# Nanobody substitutions against a microcephalin BRCT domain

The nanobody covered a surface of helices and loops on a BRCT domain of human microcephalin. The helices offered largely nonpolar side chains, bordered by the domain's N-terminal stretch and a loop carrying a histidine.

Target sequence: YRGTLFADQPAMFVSPASSPPVAKLCELVHLCGGRVSQVPRQASIVIGPYSGKKKATVKYLSEKWVLDSITQHKVCAPENYLL

Starting nanobody: QVQLVESGGGMVQPGGSLRLSCAASGFGSNTLAMSWVRRAPGKGPEWVSSIFPLVDYTLYADSVKGRFTISRDNAKNTLYLQMNSLKPEDTALYYCAKTSLTPSGLRLDWGQGTQVTVSS

Backbone model:
């Protein structure tokens, strides 16, 4: 079964350079009801370091946004996690 | 049923060290995070540190980075907080908390707390 913490969030792309490692962070996102995109073009949120061209319509957030949201049991405000 | 029992608190001088322990039943595969939270006199709860077993990752509040270390011992089902270079502002009741995934969502369980007092 899955949680619903991130169920209302748009698709997320997790950087291959993320810390925690990308595979594990994707598993946490999935377990908490989030959707993970395999490509950044299809995501409205990018988690972790990103070296491509940034789009104005996409939020580029620290890995801490995911982790803090889990420990605080709420989706934390993204503006506090902008990269 | 989840039970969390903290220990290791006490009185120490500034600059001293303490190691807090949290004996937990049910560390099972549904545990997403274990945390330390503290409540200073007259203040609300303040998050201190978390460990995420699934991803083997730790986080610290800025106020404790470099001084506190969170760890766990799976064989003993015990969470630890090593506190070094203690300051008077670290005086608080320290709680162990467990974040679990259940069929109805995330669940938070708390212990009773252990008192840490840092005073000359």
């Amino acid at each position: 079964y899955r949680g619903t913490l991130f169920a209302d969030q748009p698709a997320m792309f997790v950087s291959p350079a993320s810390s925690p490692p990308v595979a594990k962070l994707c598993e946490l996102v999935h377990l908490c009801g989030g959707r993970v995109s395999q490509v950044p073009r299809q995501a409205s949120i990018v988690i972790g370091p990103y070296s491509g061209k940034k789009k104005a319509t996409v939020k580029y957030l620290s890995e801490k946004w995911v982790l803090d949201s889990i420990t605080q049991h709420k989706v934390c405000a993204p503006e506090n996690y902008l990269l | 049923q989840v039970q969390l029992v903290e220990s290791g608190g006490g009185m120490v001088q500034p600059g001293g060290s303490l190691r807090l322990s949290c004996a937990a039943s049910g560390f099972g595969s549904n545990t997403l995070a274990m945390s330390w939270v503290r409540r200073a006199p007259g203040k609300g709860p303040e998050w201190v540190s978390s460990i995420f077993p699934l991803v083997d990752y730790t986080l610290y509040a800025d106020s404790v980075k470099g001084r506190f270390t969170i760890s766990r011992d799976n064989a003993k089902n015990t969470l630890y907080l090593q506190m070094n270079s203690l300051k008077p502002e670290d005086t608080a009741l320290y709680y162990c908390a467990k974040t679990s995934l259940t069929p109805s969502g995330l669940r938070l369980d708390w212990g009773q707390g252990t008192q840490v007092t840092v005073s000359s």

All structures and binding changes described here were computational predictions, not measurements. Residues are numbered sequentially along each chain, without an antibody numbering scheme.

At the start, the binder's CDR2 loop lay across target residues including Pro20, Leu28 and Leu67. CDR1 touched target Ile70, and CDR3 reached from target Tyr1 to His73. Each mutant was made from, and compared with, the best design so far, called the working design.

## 1. S35G

S35G, in CDR1, was predicted to destabilize the complex and was dropped. Binder Ser35 had only grazed target Thr71, and glycine made no lasting contact. Binder Trp47 gained contacts with target Thr71 and Gln72, while binder Phe52 lost target Ile70 and Thr71. The serine may have helped position its neighbors, a job that flexible glycine, with no side chain, would do poorly.

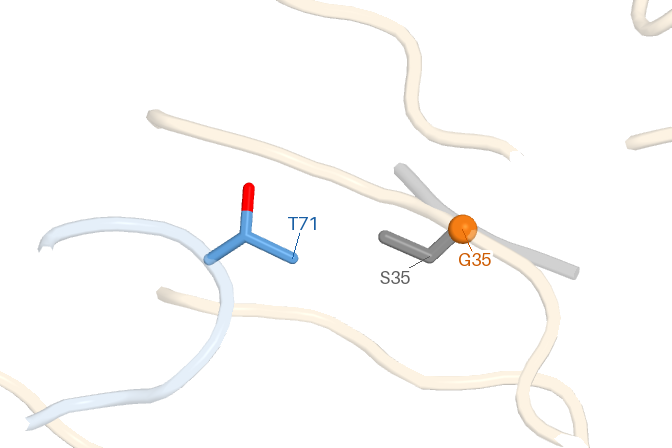
S35G beside target Thr71, with the old side chain in gray, the new residue in orange and the target in blue. Dashes in these pictures mark polar contacts in a single prediction; the text counts only contacts that most of the models share.

## 2. T99R+L106E

Together, the CDR3 substitutions T99R+L106E were predicted to stabilize the complex, and this mutant became the working design. Binder Thr99 had hydrogen-bonded to target His73. Arginine still lay against that histidine but bonded to the backbone of target Ile70 and Thr71. At binder position 106, leucine had touched target Leu5 and His73, whereas glutamate touched Gly3 and His73 and bonded to the backbone of Thr4.

Helix ends and loops often leave backbone groups free for such polar partners. The new bonds may have outweighed the loss of one between the binder's Leu101 backbone and target Tyr1, but neither substitution could be credited alone.

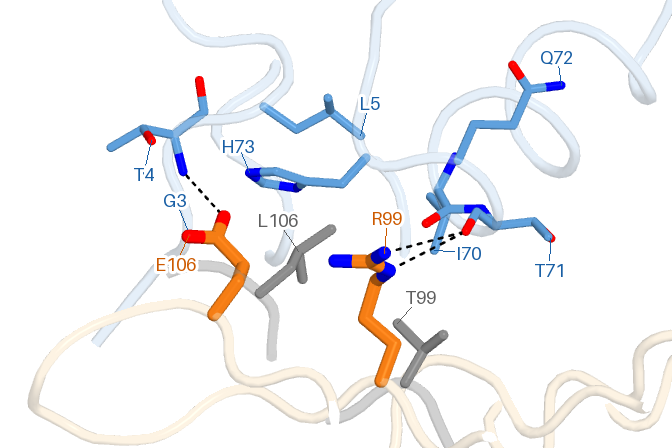
T99R+L106E with target Gly3 to Leu5 and Ile70 to His73.

## 3. L54Y

The CDR2 substitution L54Y gave a less stable predicted complex, so leucine stayed. Binder Leu54 had rested on target Glu27 and Leu28. Tyrosine added a hydrogen bond to Glu27 but exchanged Leu28 for target Leu31, and binder Arg99 lost its bond to the target's Thr71 backbone. The larger ring may have cost more in fit than its hydrogen bond returned.

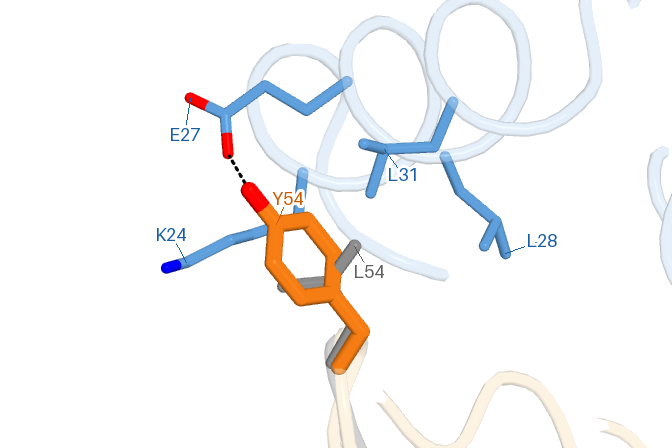
L54Y among target Lys24, Glu27, Leu28 and Leu31.

## 4. T102Y

Destabilization was predicted for T102Y in CDR3, and it was not kept. Both threonine and tyrosine only brushed target Tyr1, so the ring added no real packing. Binder Arg99 lost its bond to the target's Thr71 backbone, but the contacts at position 102 itself did not explain the result.

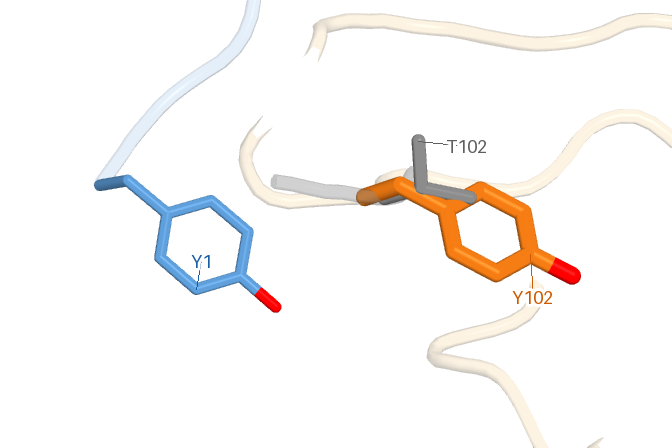
T102Y next to target Tyr1.

## 5. R99H

R99H left the predicted stability essentially unchanged, and the working design kept arginine. Histidine lay against target Thr71, giving up arginine's backbone bonds and its contact with target His73. Meanwhile, binder Leu32 regained target Ile70 and binder Phe52 regained target Thr71. Better packing by these neighbors may have offset the missing bonds.

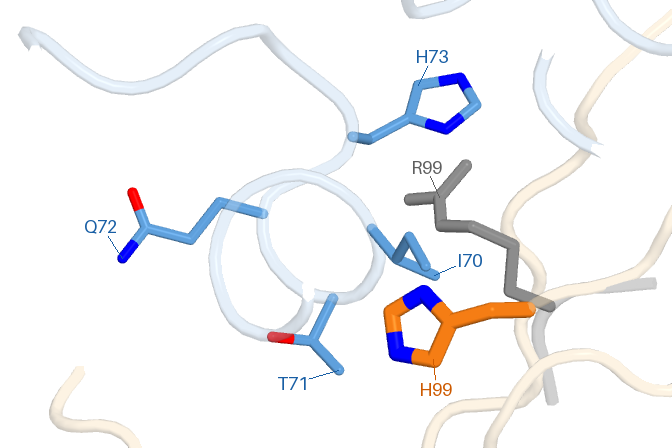
R99H with target Ile70, Thr71, Gln72 and His73.

## 6. R99Y

At the same position, R99Y was predicted to destabilize the complex and was set aside. Tyrosine rested on target Ile70 and His73 without bonding to the backbone. Unlike histidine, it did not bring binder Leu32 and Phe52 back onto target Ile70 and Thr71. Gains elsewhere, including a bond from binder Asn30 to target Tyr1, apparently did not compensate.

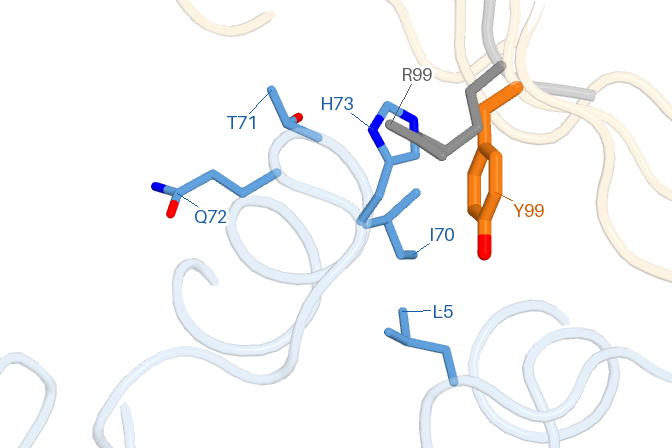
R99Y with target Leu5 and Ile70 to His73.

## 7. V55Y

With V55Y in CDR2, the complex was predicted to be strongly destabilized, and valine was retained. Binder Val55 had nestled among target Pro20, Lys24 and Leu28. The mutant could not be placed reliably on the target, so its contacts were unknown. A site suited to a small, branched, nonpolar side chain plausibly had no room for tyrosine.

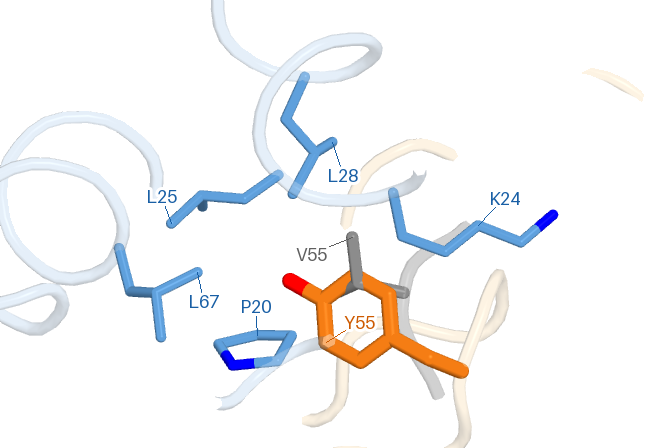
V55Y among target Pro20, Lys24, Leu25, Leu28 and Leu67.

## 8. Y57S

Y57S, also in CDR2, was predicted to stabilize the complex and entered the working design. Binder Tyr57 had covered target Ser19, Pro20 and Leu67, while serine only skimmed the last two. No contact was gained elsewhere, so the contacts did not account for the improvement. Perhaps the ring had been awkward to accommodate despite the surface it covered.

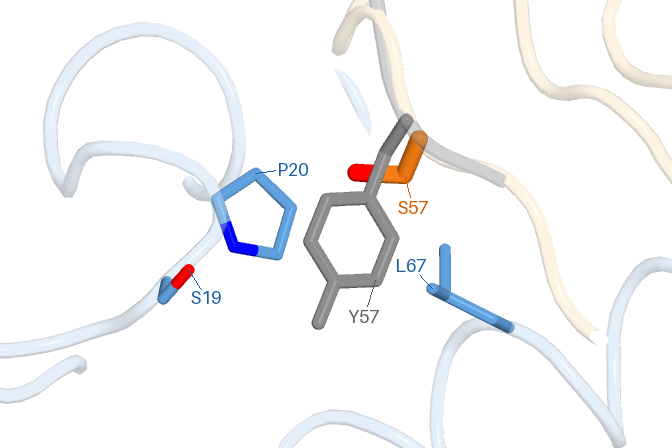
Y57S beside target Ser19, Pro20 and Leu67.

## 9. S50L+P103V

A large destabilization was predicted for S50L+P103V, and neither substitution was carried forward. Binder Ser50 in CDR2 had hydrogen-bonded to target Thr71, and binder Pro103 in CDR3 had leaned on target Tyr1. No trustworthy arrangement of the mutant complex emerged. Leucine may have crowded Thr71, or valine may have altered the loop's shape, but the two effects could not be separated.

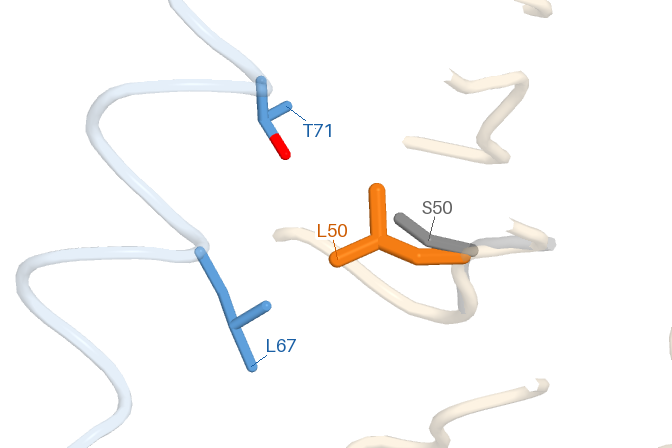
S50L near target Leu67 and Thr71, with the old binder laid onto the new pose.

## 10. S104R

S104R in CDR3 was predicted to destabilize the complex slightly, so serine remained. Neither side chain held a consistent contact with the target. Binder Leu54 lost target Glu27 and Leu28, and binder Arg99 lost its bond to the target's Thr71 backbone, suggesting a small, indirect effect on how the nanobody sat.

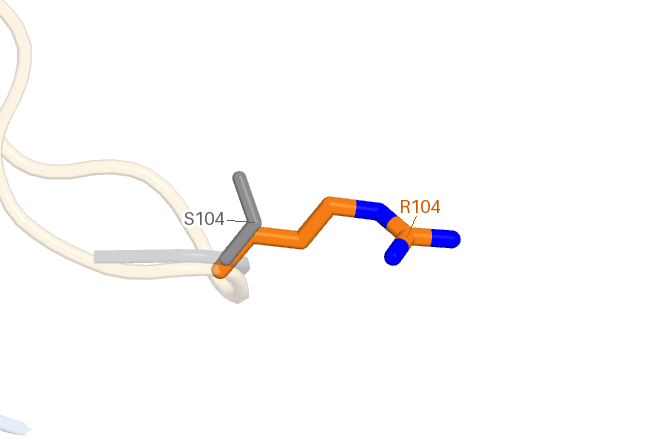
S104R, with no target residue close enough to be drawn.

## 11. R99N

The complex was predicted to be stabilized by R99N, which joined the working design. Asparagine preserved arginine's bonds to the backbone of target Ile70 and Thr71, and it packed against both residues, whereas arginine had lain against Ile70 and His73. Binder Leu32 regained target Ile70, and binder Phe52 shifted from Ile70 to Thr71, although binder Ser50 lost its bond to Thr71.

A short amide can donate hydrogen bonds with less bulk and flexibility than arginine. It may have satisfied the end of the target helix while leaving its neighbors room to pack.

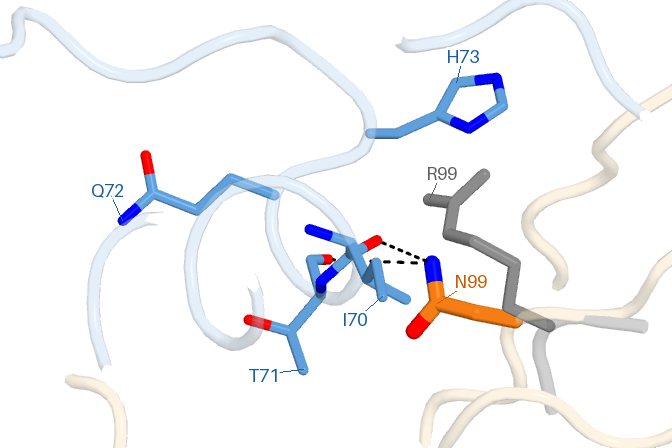
R99N with target Ile70, Thr71, Gln72 and His73.

## 12. E106L

Restoring the original leucine through E106L made no appreciable difference to predicted stability, and glutamate was kept. Binder Glu106 had lain along target Gly3, Thr4 and Leu5, bonding to the backbone of the last two. Leucine touched Gly3 and Leu5 without those bonds. Nonpolar packing apparently served about as well, perhaps because glutamate pays a price for shedding water. This hinted that position 99 had driven the gain in mutant 2, although the surrounding design had since changed.

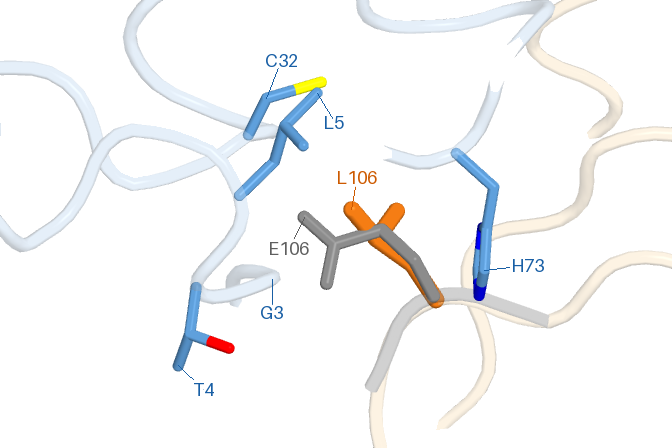
E106L with target Gly3, Thr4, Leu5, Cys32 and His73.

## 13. N99M

N99M was predicted to destabilize the complex greatly and was discarded. Methionine, whose side chain cannot donate hydrogen bonds, left target Ile70 and Thr71 and touched only His73. Binder Leu32 and Phe52 lost target Ile70 and Thr71, respectively, and binder Leu108 lost target His73. The long side chain seemed to sacrifice both the backbone bonds and the packing around them.

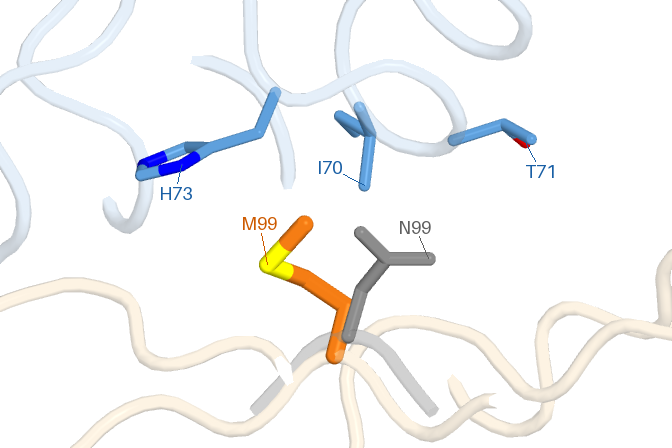
N99M beside target Ile70, Thr71 and His73.

## 14. N99H

For N99H, the prediction was a much less stable complex, so asparagine stayed. This time histidine did bond to the backbone of target Ile70 and Thr71, but it packed only against Thr71. Binder Leu32, Phe52 and Leu108 lost the same contacts as with methionine.

In mutant 5, histidine had allowed the neighboring packing without the bonds and had merely matched arginine. Here it made the bonds without that packing. Asparagine's advantage probably lay in providing both at once.

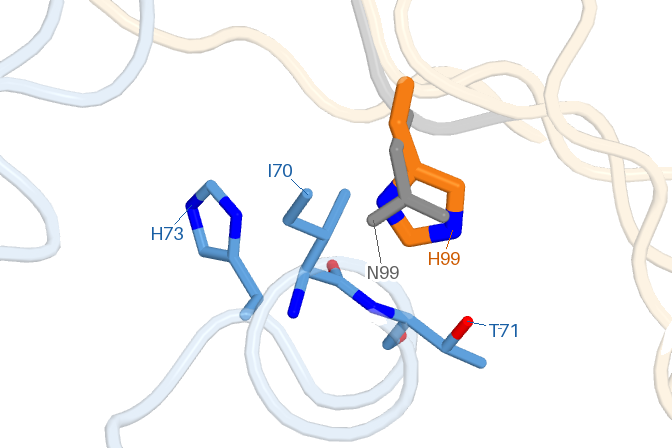
N99H beside target Ile70, Thr71 and His73.

## 15. F52L

F52L in CDR2 sharply destabilized the predicted complex and was not adopted. Binder Phe52 had spanned target Leu67 and Thr71, but leucine reached only Thr71. Binder Leu32 and Asn99 also stopped packing against target Ile70, and Asn99 lost its bond to the target's Thr71 backbone. Nonpolar character alone seemed insufficient, and the broad ring may have seated this part of the binder on the helix.

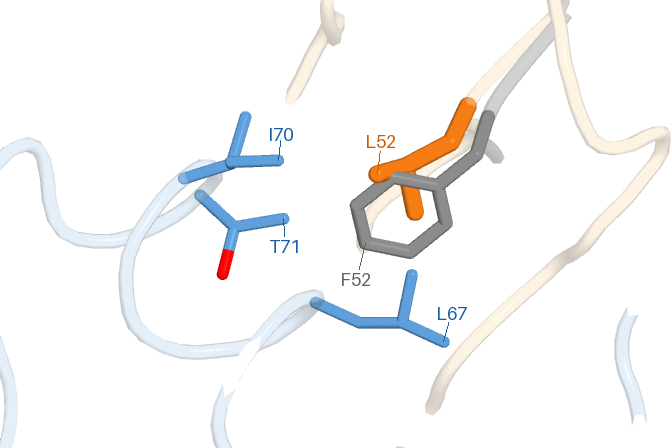
F52L with target Leu67, Ile70 and Thr71.

## 16. P103F

P103F in CDR3 was predicted to be roughly neutral for the complex, and proline was retained. Phenylalanine lay against target Tyr1, as proline had. Binder Leu54 regained target Glu27 and Leu28, while binder Asn99 lost its bond to the target's Thr71 backbone. These changes may have balanced, with either ring an adequate partner for the tyrosine.

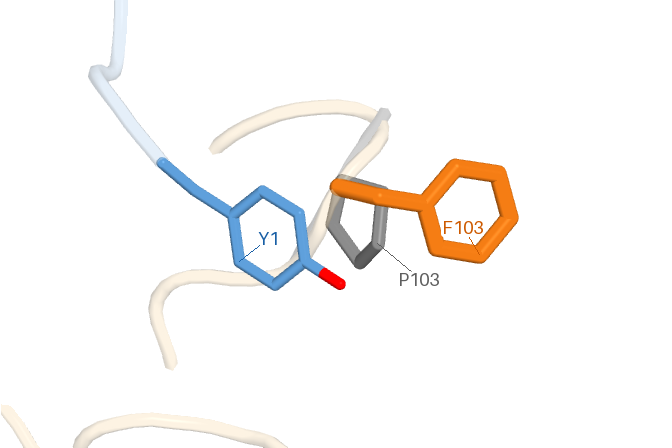
P103F next to target Tyr1.

## The resulting design

The best design was mutant 11, carrying Y57S+T99N+L106E relative to the start. It was predicted to form a far more stable complex than the starting nanobody, and its interface was modelled with confidence.

Final nanobody: QVQLVESGGGMVQPGGSLRLSCAASGFGSNTLAMSWVRRAPGKGPEWVSSIFPLVDSTLYADSVKGRFTISRDNAKNTLYLQMNSLKPEDTALYYCAKNSLTPSGERLDWGQGTQVTVSS

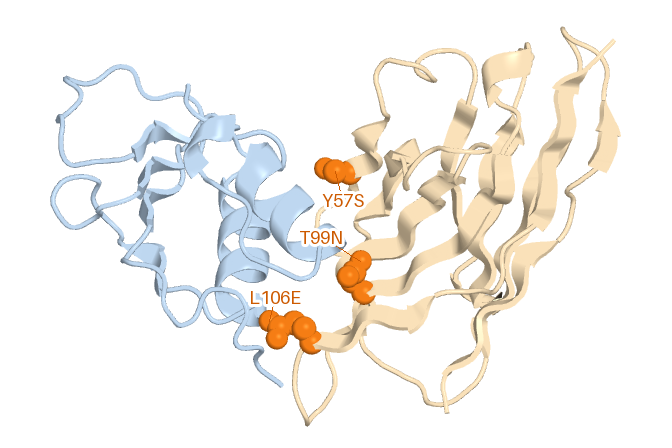
The whole final complex, with the target in pale blue, the binder in pale orange and the side chains changed by Y57S+T99N+L106E as orange spheres.

## What this target wants from a binder

The predictions favored a close fit around the target helix bearing Leu67, Ile70 and Thr71. At binder position 99, they preferred a compact hydrogen-bond donor, asparagine, which engaged the target backbone while binder Leu32 and Phe52 packed alongside. Binder position 52 favored an aromatic ring over leucine, and position 55 favored the small, nonpolar valine against target Pro20, Lys24 and Leu28. Serine was preferred to tyrosine at binder position 57 and to glycine at 35.

The target's N-terminal stretch was more tolerant, accepting glutamate or leucine at binder position 106 and proline or phenylalanine at 103. The predictions argued against larger replacements for binder Asn99, against the S50L+P103V pair and, mildly, against arginine at 104. Tyrosine was disfavored at binder positions 54, 55, 57, 99 and 102, so added bulk or an extra hydrogen bond was a poorer guide to predicted stability than how well a side chain fitted with its neighbors.